Refining a nanobody against a Burkholderiales tail assembly chaperone

The nanobody in this example covers a helical surface on a tail assembly chaperone from Burkholderiales, where hydrophobic side chains lie among charged and polar ones. All structures and effects described here come from computation, not from experiment.

Target sequence: MSKIVLGSTPKKITKDLSFPLLDGTVGKIEVDFIYRTRKAFAEFIDDHLVKMRAESTAAIEALKAKVADGDDSAASVVTEAELTLTTLDGQADFIMASVSGWNLDVKFDRDAVEQLVDEVPQAATAIIQSYRAAMTEGRLGN

Starting nanobody: QVQLVESGGGLVQAGGSLRLSCAASGSTDGIFIMGWYRQAPGKQRELVAAISTTGITLYADSVKGRFTLSRDNAKNTVYLQMNSLKPEDTAVYYCNVLDFLSYWGQGTQVTVSS

The two are predicted to dock like this:
Amino acid sequence: MSKIVLGSTPKKITKDLSFPLLDGTVGKIEVDFIYRTRKAFAEFIDDHLVKMRAESTAAIEALKAKVADGDDSAASVVTEAELTLTTLDGQADFIMASVSGWNLDVKFDRDAVEQLVDEVPQAATAIIQSYRAAMTEGRLGN
Amino acid sequence: QVQLVESGGGLVQAGGSLRLSCAASGSTDGIFIMGWYRQAPGKQRELVAAISTTGITLYADSVKGRFTLSRDNAKNTVYLQMNSLKPEDTAVYYCNVLDFLSYWGQGTQVTVSS
Repeated sequence: MSKIVLGSTPKKITKDLSFPLLDGTVGKIEVDFIYRTRKAFAEFIDDHLVKMRAESTAAIEALKAKVADGDDSAASVVTEAELTLTTLDGQADFIMASVSGWNLDVKFDRDAVEQLVDEVPQAATAIIQSYRAAMTEGRLGN
Repeated sequence: QVQLVESGGGLVQAGGSLRLSCAASGSTDGIFIMGWYRQAPGKQRELVAAISTTGITLYADSVKGRFTLSRDNAKNTVYLQMNSLKPEDTAVYYCNVLDFLSYWGQGTQVTVSS
């Protein structure tokens, strides 16, 4: 029986996550989440949102400049690709700030997280959804 | 986490107008880009319009001057006003919302008859 101890919060929470892969099998990853209190998580989200909003505005401005220069015929495909890349950076930032380690054979660092977000978006989604749920709703994800 | 409800699609004569809406609910504090994509049968999905939290908009060249995207921050809703519709605007229109993740609506059919 585990008793609740106020003022002695854990520094990390280890979580096993599962997600479907494109080949129909189930991918799995074990991650160490950085524990944040409800107040600390609210501050984390506010700081991250300010950055993401500035970056998304800059990305749209850059795309408008390309379209204005007459680069029209591929613009919608290029536009989607550039917005996707901004989202990938944002997801990597989120994971680097919310996870301190994992059970993958590669070292946990920014380069590996960027590779995961790009190559295994299902894992990135599972990590981000699980962390947000655990820190805001107080429930452990499936 | 974010739920999207799309409305406003339908059948309209060429030259007519439709207004699509997409209401976001749930954990909407993190939304930084909202927009619309469309996909016609046999074609790739394409961006139609996007709007940032500060109101900066981007339009596909094929819809500039005819379509207007606006955002009601109080309702977490975006509207796509589509004027001077052409048969080539016929497609399923999808709402897209970016938080740290990408969320998509189920799509609403727009059919423009000649």

Residues are numbered sequentially along each chain, not by an antibody convention. In the nanobody's CDR3 loop, Phe100 nestles among target His48, Leu49, Met52 and Phe94, while Asp99 forms a salt bridge with target Arg132. CDR1 lies against target Met52, Arg53, Ser56 and Ile60, and CDR2 continues along that helix to Lys64. The framework meets target Thr79 and Glu80. Every change below is in the nanobody, and each variant is compared with the working design, the best sequence so far.

The first variant changes isoleucine 56 to serine and leucine 98 to glutamine, and is predicted to bind better. Position 56 exchanges packing against target Ile60 and Glu61 for a hydrogen bond to Glu61. Gln98 hydrogen-bonds to target Thr87, which leucine only grazes. Matching polar groups with polar partners probably helps, though either change could be responsible. Both enter the working design.

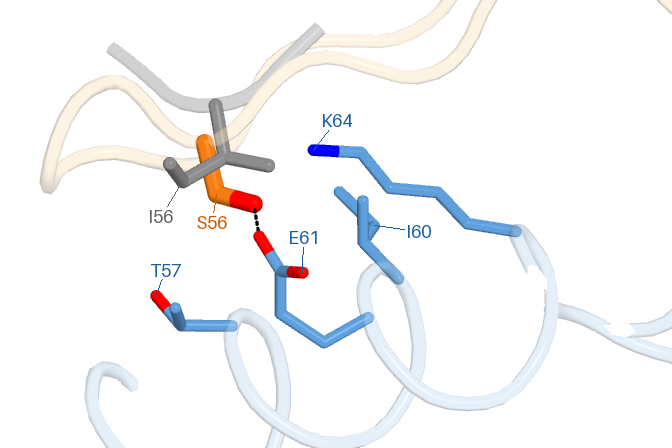
Isoleucine 56 to serine near target Ile60 and Glu61, with the old side chain gray, the new one orange and target residues blue. These views use one predicted model apiece and draw its polar contacts as dashes; only those that persist from model to model count as bonds in the text.

Combining isoleucine 33 to tyrosine, threonine 57 to isoleucine and leucine 58 to proline lowers predicted affinity. The variant has no reliable binding geometry and is discarded. In the working design, Ile33 rests on target Ser56 and Ile60, and Leu58 on target Leu63 and Lys64. Proline may both sacrifice packing and disturb the neighbouring backbone hydrogen bond to Lys64.

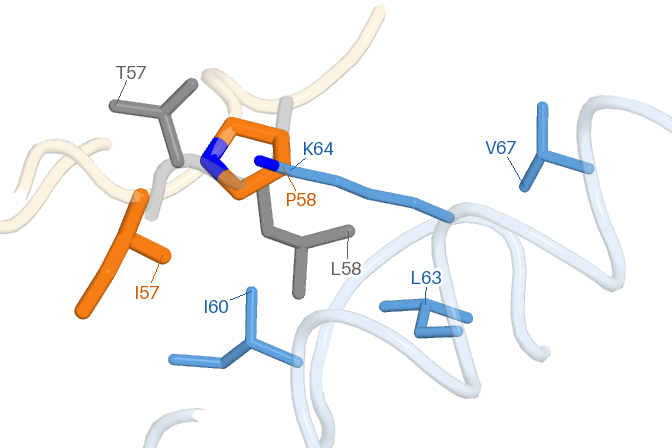
Leucine 58 to proline and threonine 57 to isoleucine, beside target Leu63 and Lys64.

A variant with leucine 58 to aspartate and tyrosine 59 to glutamate ranks lower and is dropped. Its placement is uncertain, but nanobody Tyr59 has no stable contact to lose. The likelier cause is a carboxylate replacing the leucine that covers target Leu63.

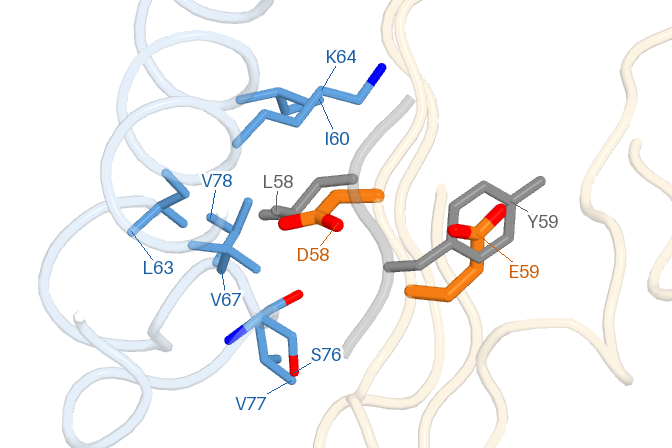
Leucine 58 to aspartate and tyrosine 59 to glutamate, near target Leu63, Lys64 and Val67.

Changing glutamine 98 to glutamate and leucine 101 to valine is predicted to be neutral. The hydrogen bond to target Thr87 disappears, as does packing between nanobody Ile33 and target Ile60. Perhaps in compensation, valine reaches target Ile128 as well as Thr125, and nanobody Tyr103 bonds to target Gln129. The working design stands.

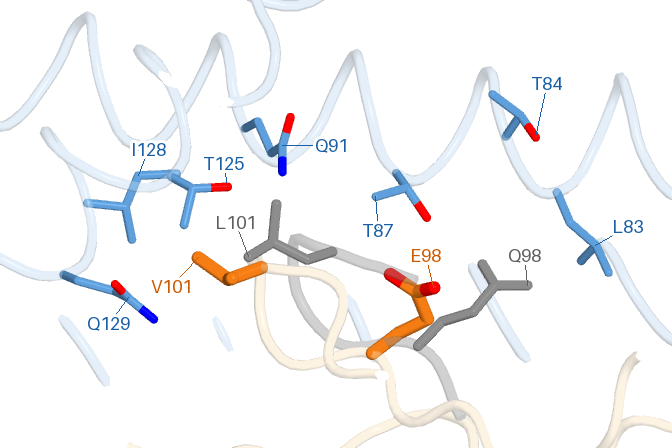
Leucine 101 to valine and glutamine 98 to glutamate, with target Thr87, Thr125 and Ile128.

With glycine 30 to methionine and tyrosine 59 to asparagine, predicted affinity hardly moves. Methionine reaches target Ile45 and Arg132, but nanobody Phe32 loses contact with target Leu49, possibly cancelling the gain. Position 59 still lacks a steady partner. Neither change is kept.

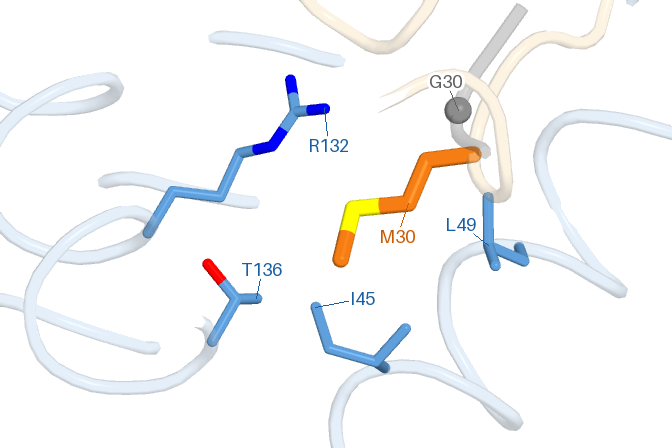
Glycine 30 to methionine, among target Ile45, Leu49 and Arg132.

The next variant carries phenylalanine 32 to tyrosine, serine 56 to threonine and aspartate 99 to glutamate, and ranks about level. Tyrosine preserves packing on target Met52 and Arg53, and Glu99 pairs with target Arg132. Threonine leans on target Ile60 instead of bonding to Glu61. These conservative exchanges appear to balance, and none is adopted.

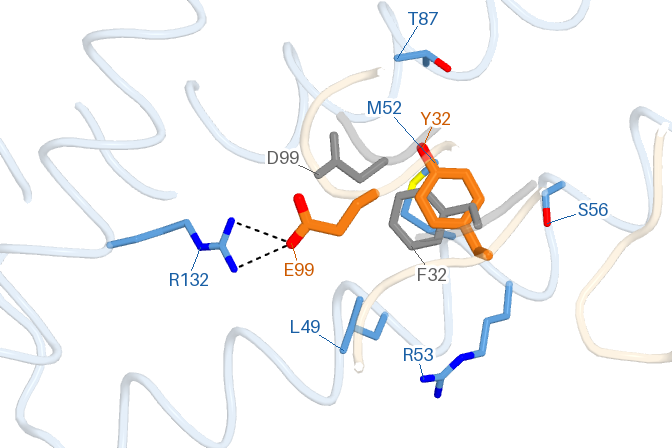
Phenylalanine 32 to tyrosine and aspartate 99 to glutamate, with target Met52, Arg53 and Arg132.

When isoleucine 33 to serine accompanies tyrosine 103 to lysine, predicted affinity falls sharply. No dependable complex emerges, and both are rejected. Nanobody Tyr103 has no steady contact in the working design, so suspicion falls on serine, probably too small and polar to replace isoleucine against target Ile60.

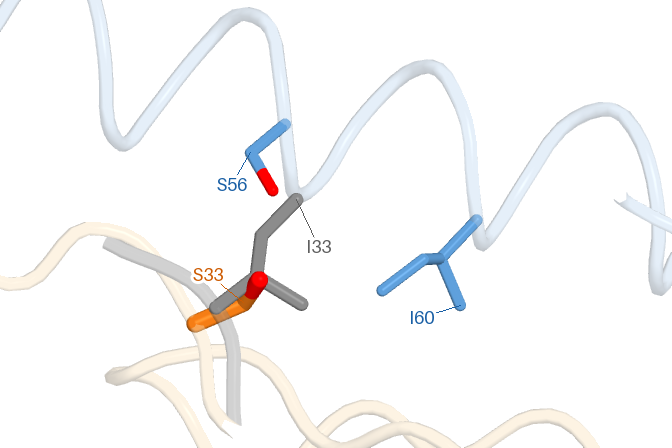
Isoleucine 33 to serine, facing target Ser56 and Ile60.

Glycine 30 to isoleucine together with serine 52 to histidine is predicted to be deleterious. Nanobody Ser52 fits against target Thr57 and hydrogen-bonds to it, and a ring may be too large for that space. The new contacts are unresolved, however, and isoleucine could also contribute. The pair is set aside.

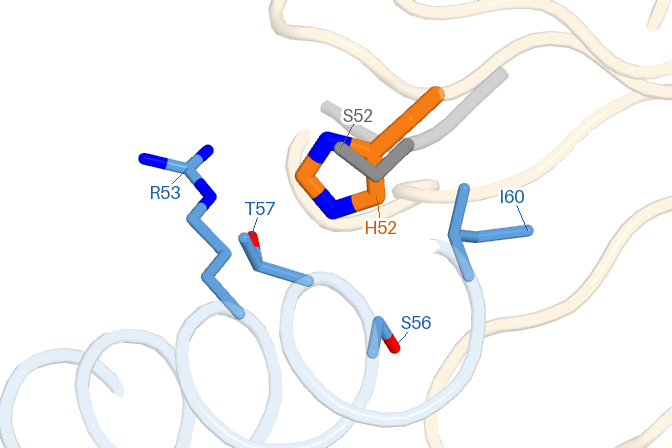
Serine 52 to histidine, near target Ser56, Thr57 and Ile60.

A CDR3 variant with glutamine 98 to glutamate, leucine 101 to phenylalanine and serine 102 to arginine is predicted to bind worse and is not retained. It cannot be positioned with confidence. Since Glu98 is tolerated in an earlier combination, crowding by phenylalanine at target Thr125 or the added arginine seems more likely responsible.

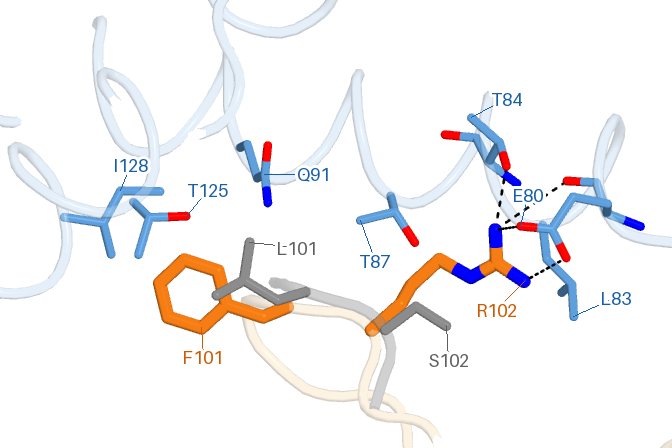
Leucine 101 to phenylalanine and serine 102 to arginine, with target Thr87, Gln91 and Thr125.

Threonine 57 to glutamate and leucine 101 to threonine leave the ranking essentially unchanged. Position 57 loses its backbone hydrogen bond to target Lys64, suggesting that this bond is dispensable, while the smaller residue at 101 still meets target Thr125. The working design stays.

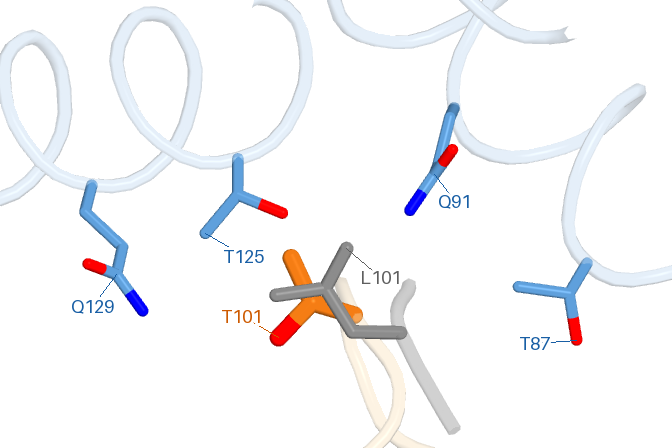
Leucine 101 to threonine, beside target Gln91, Thr125 and Gln129.

Changing serine 56 to phenylalanine and tyrosine 59 to phenylalanine gives a variant that ranks far lower and is abandoned. Its geometry is uncertain, but phenylalanine cannot reproduce serine's hydrogen bond to target Glu61. A bulky nonpolar ring beside that charge plausibly costs more than removing a hydroxyl at position 59.

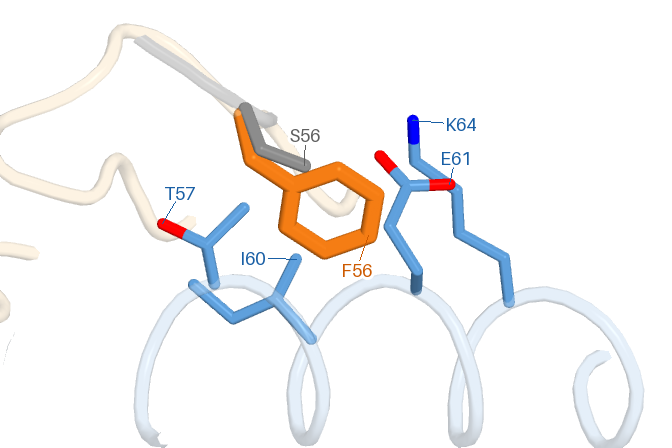
Serine 56 to phenylalanine, laid onto the earlier design's pose near target Ile60, Glu61 and Lys64.

In CDR1, glycine 30 to serine, phenylalanine 32 to tyrosine and isoleucine 33 to leucine together raise predicted affinity. Ser30 settles against target Leu49, Tyr32 holds target Met52 and Arg53, and the backbone of nanobody Asp99 gains a hydrogen bond to target Arg132. Leu33 only brushes target Ile60 and Leu83, so the benefit may lie in the overall fit. All three are carried forward.

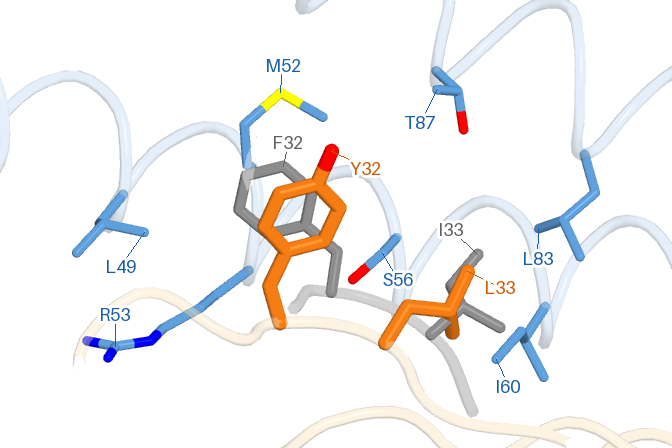
Phenylalanine 32 to tyrosine and isoleucine 33 to leucine, along target Met52, Arg53 and Ile60.

The combination of threonine 53 to alanine, threonine 57 to glycine and leucine 101 to asparagine is predicted to bind about equally well. Alanine contacts target Arg53 and asparagine bonds to target Gln91, but nanobody Asp99 loses its salt bridge and hydrogen bond to target Arg132. Gains and losses apparently offset, and the variant is passed over.

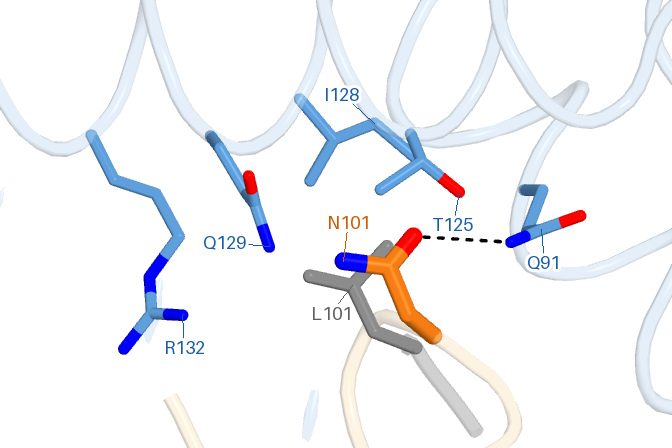
Leucine 101 to asparagine, near target Gln91, Thr125 and Arg132.

Methionine 34 to glutamate with leucine 101 to valine is predicted to be beneficial. Local contacts do not explain why: neither residue at 34 steadily touches the target, and valine keeps target Thr125 and Ile128 while losing Gln129. The effect may be indirect, since nanobody Ser30 now bonds to target Arg132, and nanobody Tyr32 and Leu33 both engage target Ser56. This becomes the working design.

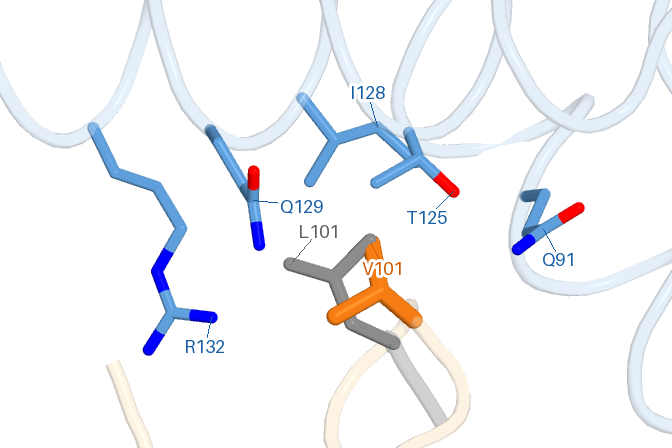
Leucine 101 to valine, with target Thr125, Ile128 and Gln129.

With serine 52 to arginine and glutamine 98 to asparagine, the nanobody is predicted to bind much worse, and neither is kept. The replaced residues hydrogen-bond to target Thr57 and Thr87, respectively. No trustworthy structure shows what follows, but arginine, like histidine, may overfill position 52, while asparagine may fall short of its partner.

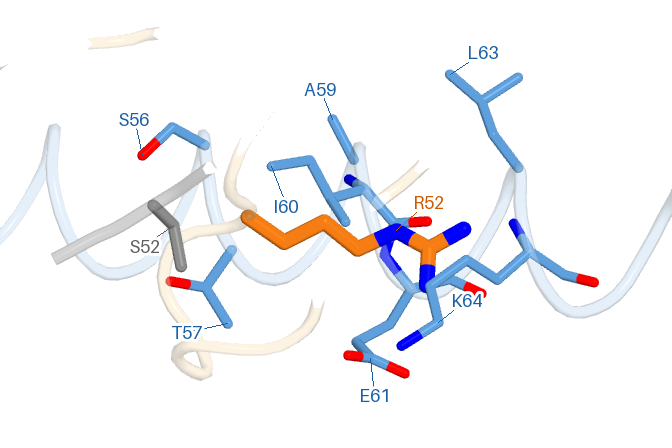
Serine 52 to arginine, laid onto the earlier design's pose beside target Thr57, Ile60 and Glu61.

Changing tyrosine 32 to glycine, threonine 53 to valine and tyrosine 103 to glycine causes a steep fall in predicted affinity. The complex is poorly defined and the variant is discarded. The glycines remove a ring covering target Met52 and Arg53 and a tyrosine that bonds to target Gln129, and they may also loosen both loops.

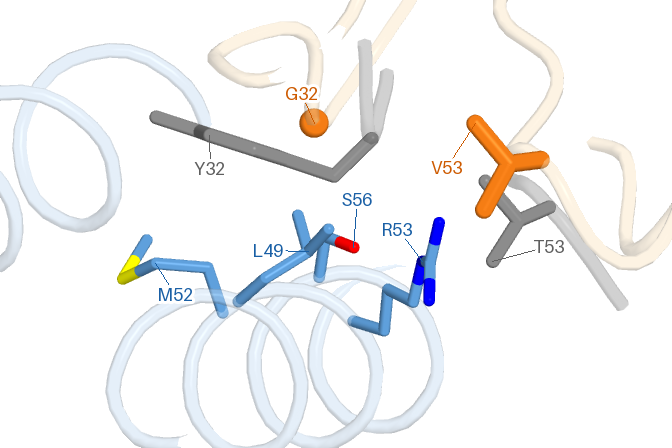
Tyrosine 32 to glycine and threonine 53 to valine, near target Met52, Arg53 and Ser56.

A variant with serine 30 to asparagine and serine 56 to glutamate ranks alongside the working design without replacing it. Position 30 trades its bond to target Arg132 for packing on Leu49. Glu56 forms a salt bridge with target Lys64 but also approaches target Glu61, so attraction and repulsion may cancel.

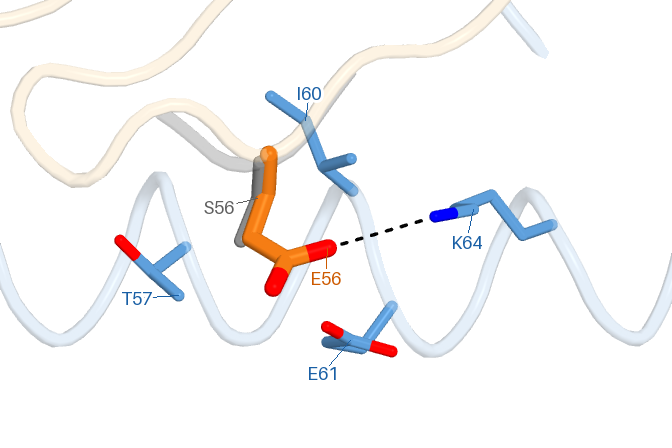
Serine 56 to glutamate, with target Glu61 and Lys64.

With serine 30 to threonine, threonine 54 to valine and serine 102 to proline, predicted affinity rises. Thr30, carrying both a hydroxyl and a methyl group, keeps the bond to target Arg132 and adds packing on target Leu49. Val54 gives up a hydrogen bond to target Thr57, while Pro102 skims target Gln91 and Thr125 and may stiffen CDR3. Their contributions cannot be separated, and all are kept.

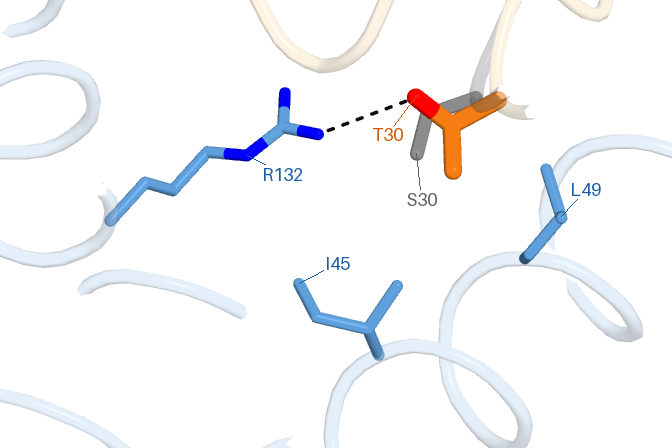
Serine 30 to threonine, among target Ile45, Leu49 and Arg132.

This variant is the best overall, ranking far above the starting nanobody with a confidently predicted interface. It carries Thr30, Tyr32, Leu33, Glu34, Val54, Ser56, Gln98, Val101 and Pro102.

Final nanobody: QVQLVESGGGLVQAGGSLRLSCAASGSTDTIYLEGWYRQAPGKQRELVAAISTVGSTLYADSVKGRFTLSRDNAKNTVYLQMNSLKPEDTAVYYCNVQDFVPYWGQGTQVTVSS

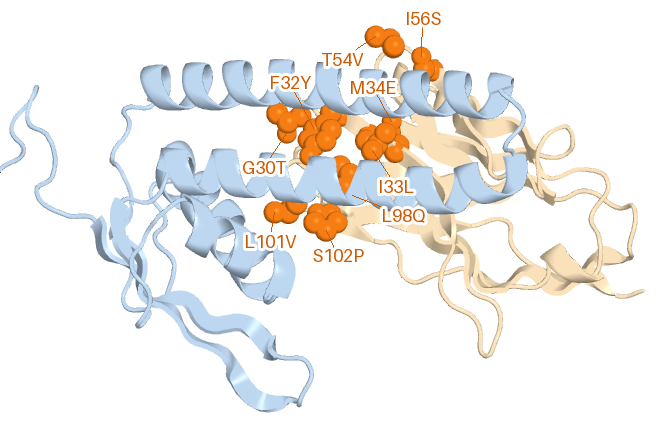
The final complex, with the target pale blue, the nanobody pale orange and side chains that differ from the start as orange spheres.

Against this target, the predictions favor aromatic residues at nanobody positions 32 and 100 over the patch around target Leu49 and Met52, although Phe100 is never varied. They also favor aliphatic residues at 33 and 58, along the helix from target Ser56 to Leu63. Polar partners surround this packing: small hydroxyl side chains at 30, 52 and 56 for target Arg132, Thr57 and Glu61, respectively, an acid at 99 for target Arg132, and tyrosine at 103 for target Gln129. Nanobody positions 57 and 101 accept several small or medium side chains.

Because every variant combines changes, the warnings are inferences. The predictions favor avoiding bulk at nanobody position 52, aromatic rings at 33, 56 and 101, proline or aspartate at 58, and very small side chains at 32 and 33.